# Mutating a minibinder against a thioredoxin family protein from Alicyclobacillus herbarius

A methionine on one helix of the target, a thioredoxin family protein from Alicyclobacillus herbarius, offers its flexible, nonpolar side chain to an approaching binder. On either side of this helix lie a neighbouring helix that ends in a proline-containing loop and an extended C-terminal strand. The binder is a 94-residue minibinder. All structures and binding outcomes described here are computed predictions, and none has been measured.

Target sequence: MIRDVDEATLNFLLGSAGEGVVLFLHTPLCGTCQLERKMVNIACEALPNKPTVYGCNLNLIPHLAQAWQVTSVPCLLFWSHGKPEDRVYAFHSVMWVVENLHRWLLGSELTFSTTEK

Starting binder sequence: SEELEEKAKEFGKEVLEKAIETGDMKEVLEEFLDKLKELAEEIVEEDEDDIVVYPLSDENGYYASLIKEGNEVYLLIYDKKGKLYAVKIKIDND

Predicted complex (target, then binder):
């Protein structure tokens, strides 16, 4: 699930996270962010460990947005080893979000089987 | 609806029980495909939300869930080793 945090909490998480953190970067004026927020919440529920994703209002952390070279919102960003390791700006589907969260947090290969009716 | 959620959970239990018994996820997914299609049709017909998750079952290191997105339904199963298997059903709506 997405847990919205302020800059102080964010800095604490980034300073103390050894294994990795996923951030959902947004702004209040982002027209599509509510849909993508729902997609992330559903994807987290579909994963066995139900990971927490941290929501960060990018307008409140402009120095981090610049340092991380974030160019658009919404952005789903994987922070690991003290830096942004990966990020995505396109939320193609809920399964796309699941695949990225799985790859970043679980590291296992996905096996797909597709059947159409 | 609460009835759909119960149906989905019963489906998930049956799938995971078979997966635990046989250890062959491909065979299990093929065996349950027709039931999955029937459940997916009900979910797409009855659930008004565009995007919904149905947590199905969590048993003996396996975890199952369903995701509805529009006319698409995905069955997701994690096995004991953390490997993810997914089956996509697309409901054709004319």
């Amino acid at each position: 699930m997405i847990r919205d945090v302020d800059e102080a909490t964010l800095n604490f998480l980034l300073g103390s996270a050894g294994e990795g953190v996923v951030l959902f970067l947004h702004t209040p004026l982002c027209g599509t962010c509510q849909l993508e927020r729902k997609m992330v919440n559903i994807a987290c529920e579909a994963l066995p460990n139900k990971p927490t994703v941290y929501g960060c209002n990018l307008n409140l952390i402009p120095h981090l947005a610049q340092a991380w070279q974030v160019t658009s919102v919404p952005c789903l960003l994987f922070w690991s080893h003290g830096k942004p390791e990966d990020r995505v700006y396109a939320f193609h589907s809920v399964m796309w979000v699941v695949e990225n969260l799985h790859r970043w947090l679980l590291g296992s290969e996905l096996t797909f089987s597709t059947t159409e009716k | 609806s609460e009835e759909l959620e119960e149906k989905a959970k019963e489906f998930g239990k049956e799938v995971l029980e078979k997966a635990i018994e046989t250890g062959d996820m491909k065979e299990v997914l093929e065996e349950f495909l027709d039931k999955l299609k029937e459940l997916a049709e009900e979910i797409v017909e009855e659930d008004e939300d565009d995007i919904v998750v149905y947590p199905l079952s969590d048993e003996n290191g396996y975890y199952a869930s369903l995701i509805k997105e529009g006319n698409e339904v995905y069955l997701l199963i994690y096995d004991k080793k953390g490997k993810l298997y997914a089956v996509k059903i697309k409901i054709d709506n004319d």

The binder lays a four-stranded sheet across the target's helices, and its fourth strand pairs with the target's C-terminal strand. Each trial mutates the best binder so far, called the reference, and is compared with it.

## Methionine in place of Ile67, phenylalanine in place of Tyr74

Introduced together, these mutations are a predicted setback for binding. On the binder's second strand, Met67 keeps the target's Val94 but trades Ala46 for Met95. On the third, Phe74 touches Met95 as the tyrosine did. Losing the isoleucine's bridge between the target helices may be the cost, although neither mutation is isolated.

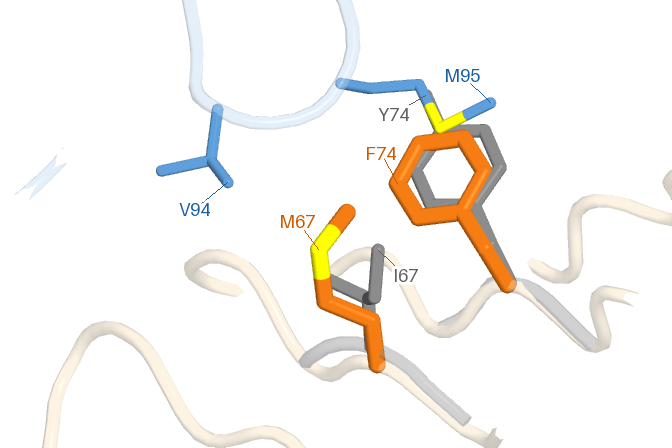
Met67 and Phe74 near the target's Val94 and Met95, with the old binder laid onto the new pose, old side chains gray, new ones orange and target residues blue. These views use one predicted model apiece and draw its polar contacts as dashes; the text goes by what most predictions agree on, which may be fewer bonds.

## Asparagine in place of Asp49, proline in place of Ser65

With this pair, the binder is predicted to hold the target far less firmly, and no reliable pose emerges. The binder's loop residue Asp49 has no steady target contact, whereas Ser65, on the second strand, hydrogen-bonds to the backbone of the target's Ala46. Proline lacks both the hydroxyl and the amide hydrogen used in strand pairing, making it the likelier culprit.

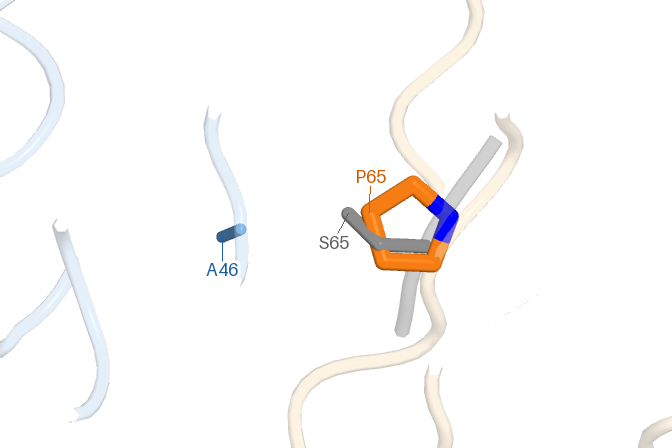
Proline in place of Ser65, with the target's Ala46.

## Proline in place of Leu76

This third-strand mutation is predicted to weaken binding. Proline still rests on the target's Met95, but the binder's Val53 and Ser65 lose their hold on the target's Ala46. The ring plausibly distorts the sheet.

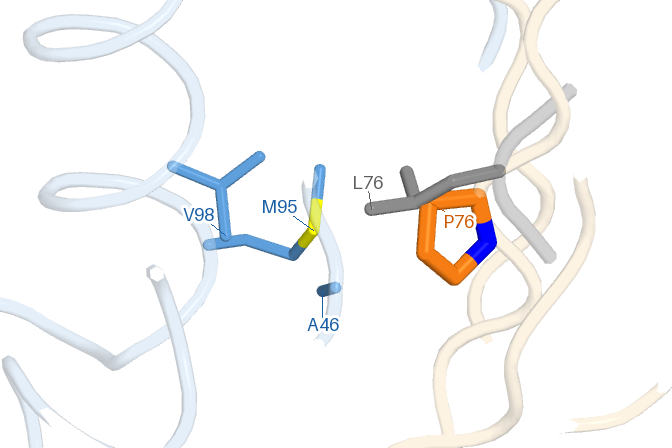
Proline in place of Leu76, with the target's Ala46, Met95 and Val98.

## Methionine in place of Tyr63

Modelling suggests that the binder retains its affinity. On the second strand, tyrosine hydrogen-bonds to the target's Lys50 and Glu45 backbone and covers Ala46, Leu47 and Pro48. Methionine keeps only Ala46 and Leu47, so the polar contacts appear dispensable.

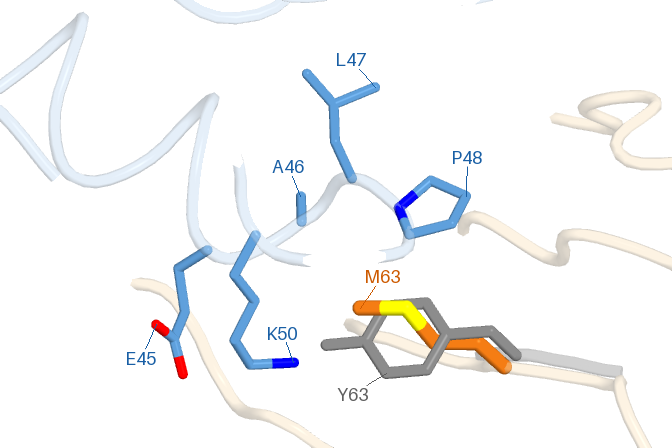
Methionine in place of Tyr63, with the target's Glu45 through Pro48 and Lys50.

## Leucine in place of Tyr78

Under this mutation, predicted affinity goes down. From the third strand, tyrosine spans the target's Leu47, Pro48, His102 and Leu106 and hydrogen-bonds to the histidine. Leucine reaches only Pro48, suggesting that the broad ring and its hydroxyl suit this gap.

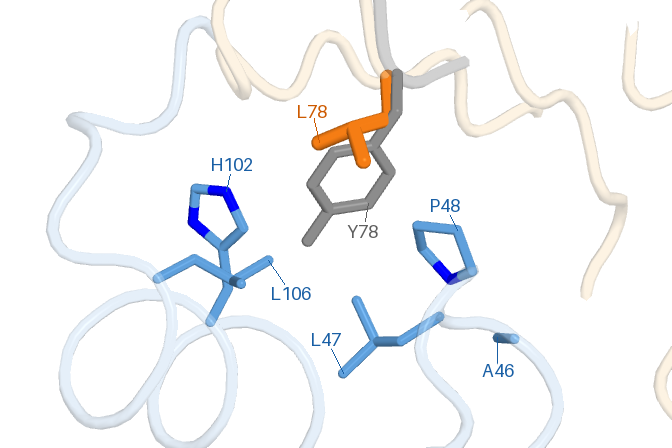
Leucine in place of Tyr78, with the target's Leu47, Pro48, His102 and Leu106.

## Methionine in place of Lys90

Methionine here is a neutral change for predicted binding. Both side chains, on the fourth strand, only graze the target's Thr115 and Lys117, leaving little to gain or lose.

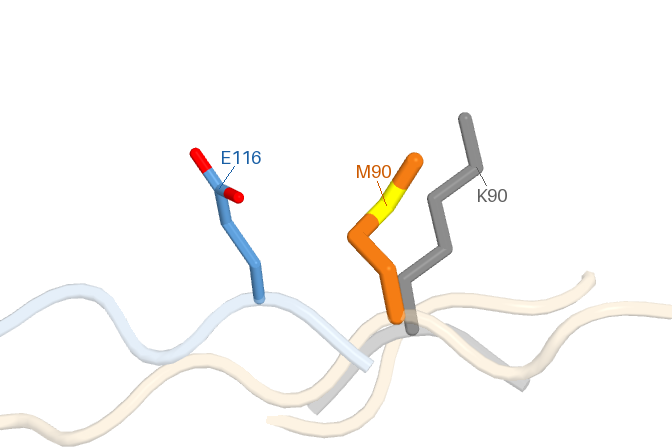
Methionine in place of Lys90, with the target's Glu116.

## Threonine in place of Ile89

With threonine, the binder is expected to hold the target about as firmly. This fourth-strand position goes from resting on the target's Thr115 to brushing Thr115 and Lys117, so the isoleucine's packing seems to contribute little.

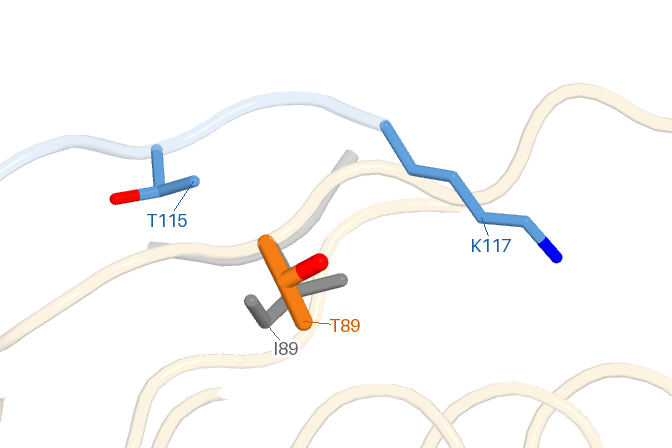
Threonine in place of Ile89, with the target's Thr115 and Lys117.

## Serine in place of Pro55

Serine is predicted to strengthen binding, and this design becomes the reference. The first-strand proline hardly meets the target's Glu45, whereas serine lies against it and forms a hydrogen bond. Supplying a donor that proline lacks probably helps, as may relaxing the strand.

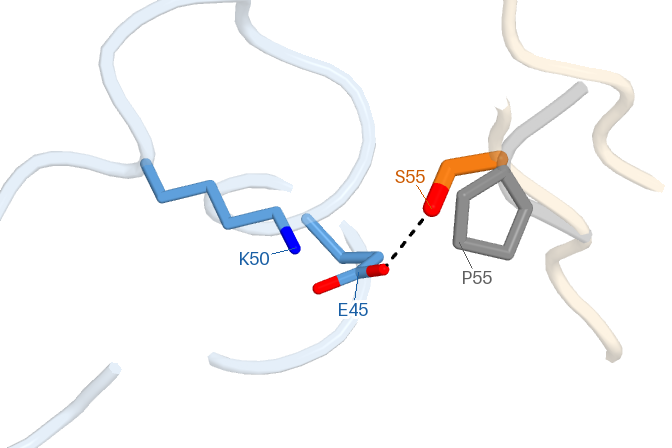
Serine in place of Pro55, with the target's Glu45 and Lys50.

## Methionine in place of Ile51

Modelling suggests that the binder gains affinity, so Met51 joins Ser55 in the reference. From the first strand, isoleucine touches the target's Ile42 and Val94. Methionine keeps both and extends to Leu35, Lys38 and Met39. Its longer, unbranched chain seems to fill this largely nonpolar patch more completely.

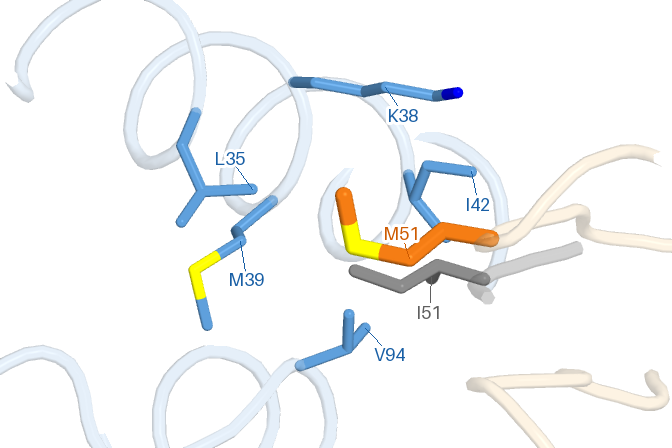
Methionine in place of Ile51, with the target's Leu35, Lys38, Met39, Ile42 and Val94.

## Glutamate in place of Lys37

Under this charge reversal in the binder's second helix, predicted affinity holds steady. Either residue lies against the target's Lys117, and glutamate forms no salt bridge despite its complementary charge.

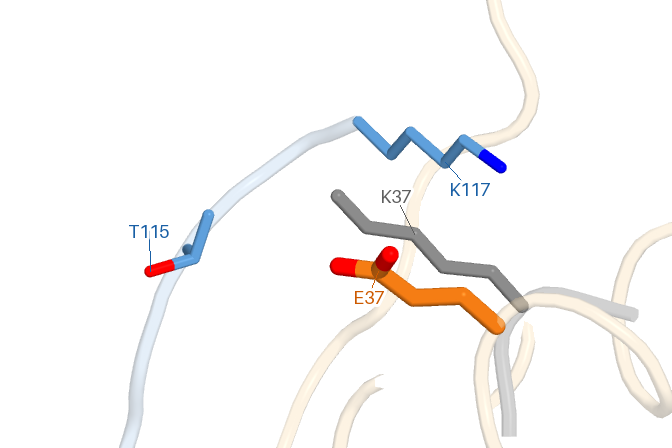
Glutamate in place of Lys37, with the target's Thr115 and Lys117.

## Isoleucine in place of Leu33, arginine in place of Glu41

Together these second-helix mutations are neutral for predicted binding. Position 33 leaves the target's Thr115, and position 41 loses its salt bridge to the target's Lys117. Contacts between this helix and the target's tail therefore look peripheral.

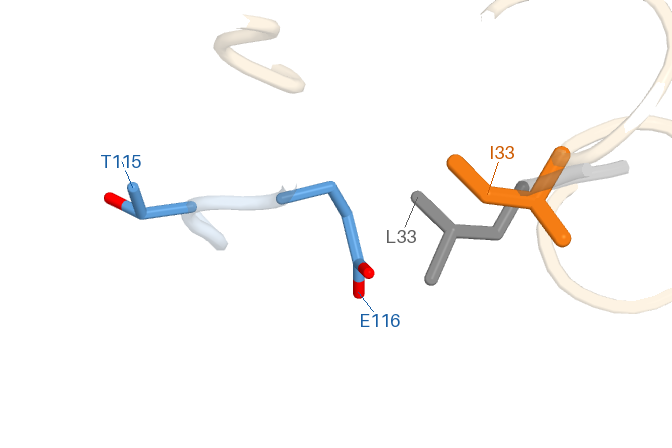
Isoleucine in place of Leu33, with the target's Thr115 and Glu116.

## Asparagine in place of Tyr63, arginine in place of Lys90

With both mutations, the binder is predicted to hold the target about as firmly. Asn63 retains only the target's Pro48, while Arg90 gives up packing on Glu116 and backbone pairing with Lys117. The contacts alone do not explain why these losses are tolerated.

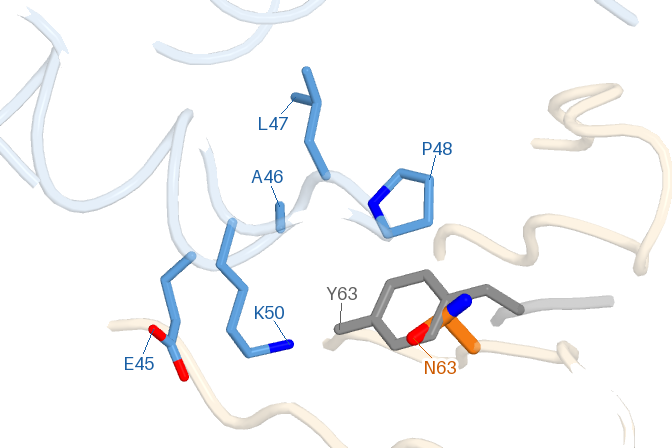
Asparagine in place of Tyr63, with the target's Glu45 through Pro48 and Lys50.

## Isoleucine in place of Leu33

Tested alone, this mutation is predicted to leave binding essentially unchanged. Isoleucine now touches the target's Thr115 just as leucine does, a conservative exchange at the margin of the interface.

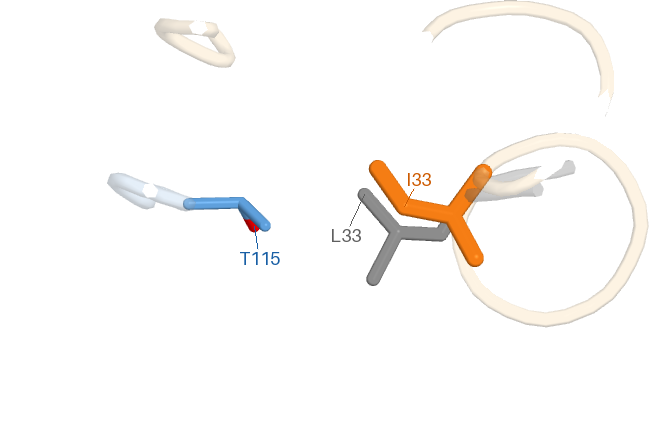
Isoleucine in place of Leu33, with the target's Thr115.

## Methionine in place of both Tyr63 and Leu84

Modelling suggests that the binder gains affinity, and both methionines enter the reference. Met63 gives up the tyrosine's hydrogen bonds and covers the target's Ala46, Leu47 and Pro48. On the fourth strand, Met84 preserves the leucine's contacts with the target's His102, Leu110 and Thr111 backbone while reaching Met95 and Val98. Elsewhere, the binder's Asp50 forms a salt bridge with the target's Lys38, and the binder's Tyr78 hydrogen-bonds to the Ala46 backbone. Since Met63 alone is neutral in an earlier background, the added reach of Met84 is the likelier cause, though it is not tested separately.

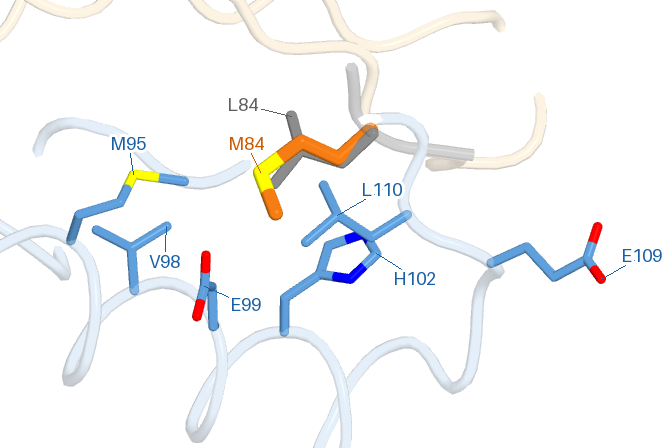
Methionine in place of Leu84, with the target's Met95, Val98, His102 and Leu110.

## Arginine in place of Tyr78, phenylalanine in place of Lys90

Under these mutations, predicted affinity falls sharply. Arg78 keeps only the target's Pro48, abandoning Ala46, Leu47 and His102, and Phe90 exchanges backbone pairing with Lys117 for packing on Glu116. The binder's Met51 also slips from the target's Lys38 and Met39. Position 90 tolerates other replacements while leucine at 78 does harm, which points to the lost tyrosine without proving it.

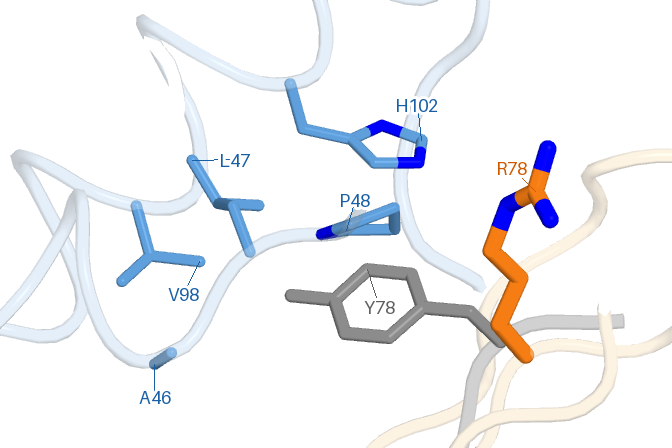
Arginine in place of Tyr78, with the target's Ala46, Leu47, Pro48 and His102.

## Phenylalanine in place of Tyr74, arginine in place of Lys88

This pair is a neutral change for predicted binding. Phe74 stays on the target's Met95. On the fourth strand, Arg88 gains a salt bridge to the target's Glu116 but loses Thr114 and backbone bonds to Ser113 and Thr115, perhaps an even trade. The tolerance of Phe74 here casts suspicion on Met67 in the first trial.

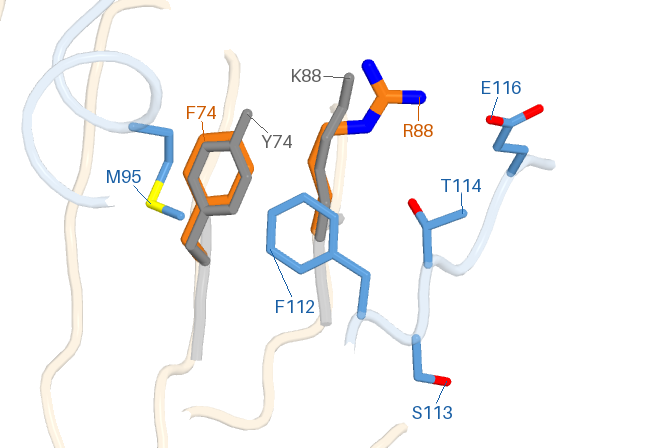
Arg88 and Phe74, with the target's Met95, Ser113, Thr114 and Glu116.

## Aspartate in place of Glu41, alanine in place of Ile89

With these shorter side chains, the binder is expected to hold the target about as firmly. Asp41 no longer reaches the target's Lys117, nor Ala89 its Thr115, again suggesting that side-chain contacts with the tail's end matter little.

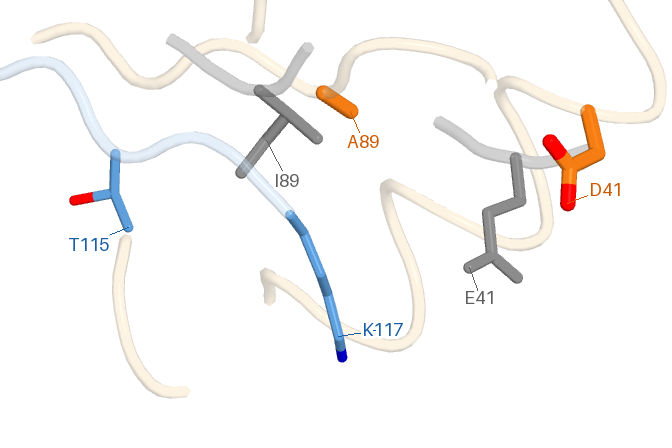
Ala89 and Asp41, with the target's Thr115 and Lys117.

## Alanine in place of Val87, arginine in place of Lys88

These fourth-strand mutations are predicted to leave binding about the same. Position 87 swaps packing on the target's Ser113 for a backbone bond to it. Arg88 keeps Thr114 and again trades the lysine's backbone bonds for a salt bridge to Glu116, with no evident net benefit.

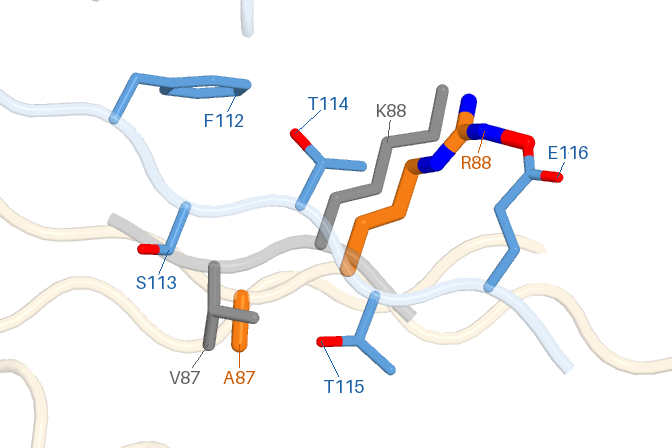
Arg88 and Ala87, with the target's Phe112 through Glu116.

## What the predictions favor

The best design carries serine in place of Pro55 and methionine in place of Ile51, Tyr63 and Leu84. It has a confidently modelled interface and is predicted to bind far better than the starting binder.

Final binder sequence: SEELEEKAKEFGKEVLEKAIETGDMKEVLEEFLDKLKELAEEIVEEDEDDMVVYSLSDENGYMASLIKEGNEVYLLIYDKKGKMYAVKIKIDND

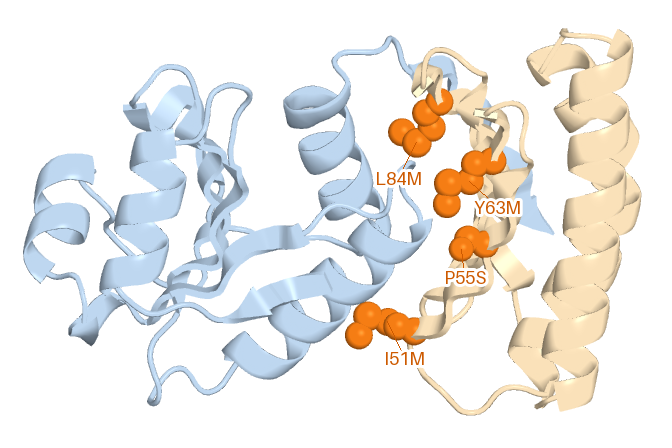
The final complex, with the target pale blue, the binder pale orange and side chains that differ from the start shown as orange spheres.

The predictions favor long, flexible, nonpolar side chains against the target's helices: methionine at binder position 51 for the patch around Met39, Ile42 and Val94, and probably at 84 for Met95, Val98 and His102. They favor tyrosine at binder position 78, spanning the target's Ala46 through Pro48 and His102, and small hydroxyl-bearing residues at 55 and probably 65, beside the target's Glu45 and Ala46. The binder's Ile67 and Leu76 are best retained, along with the fourth strand's backbone pairing around the target's Thr111 and Ser113.

Binder position 63 is permissive, as are the tested positions facing the end of the target's tail, where new charges bring no predicted gain. The changes to avoid are replacing the binder's Tyr78 with leucine or arginine and placing proline in the strands that face the target.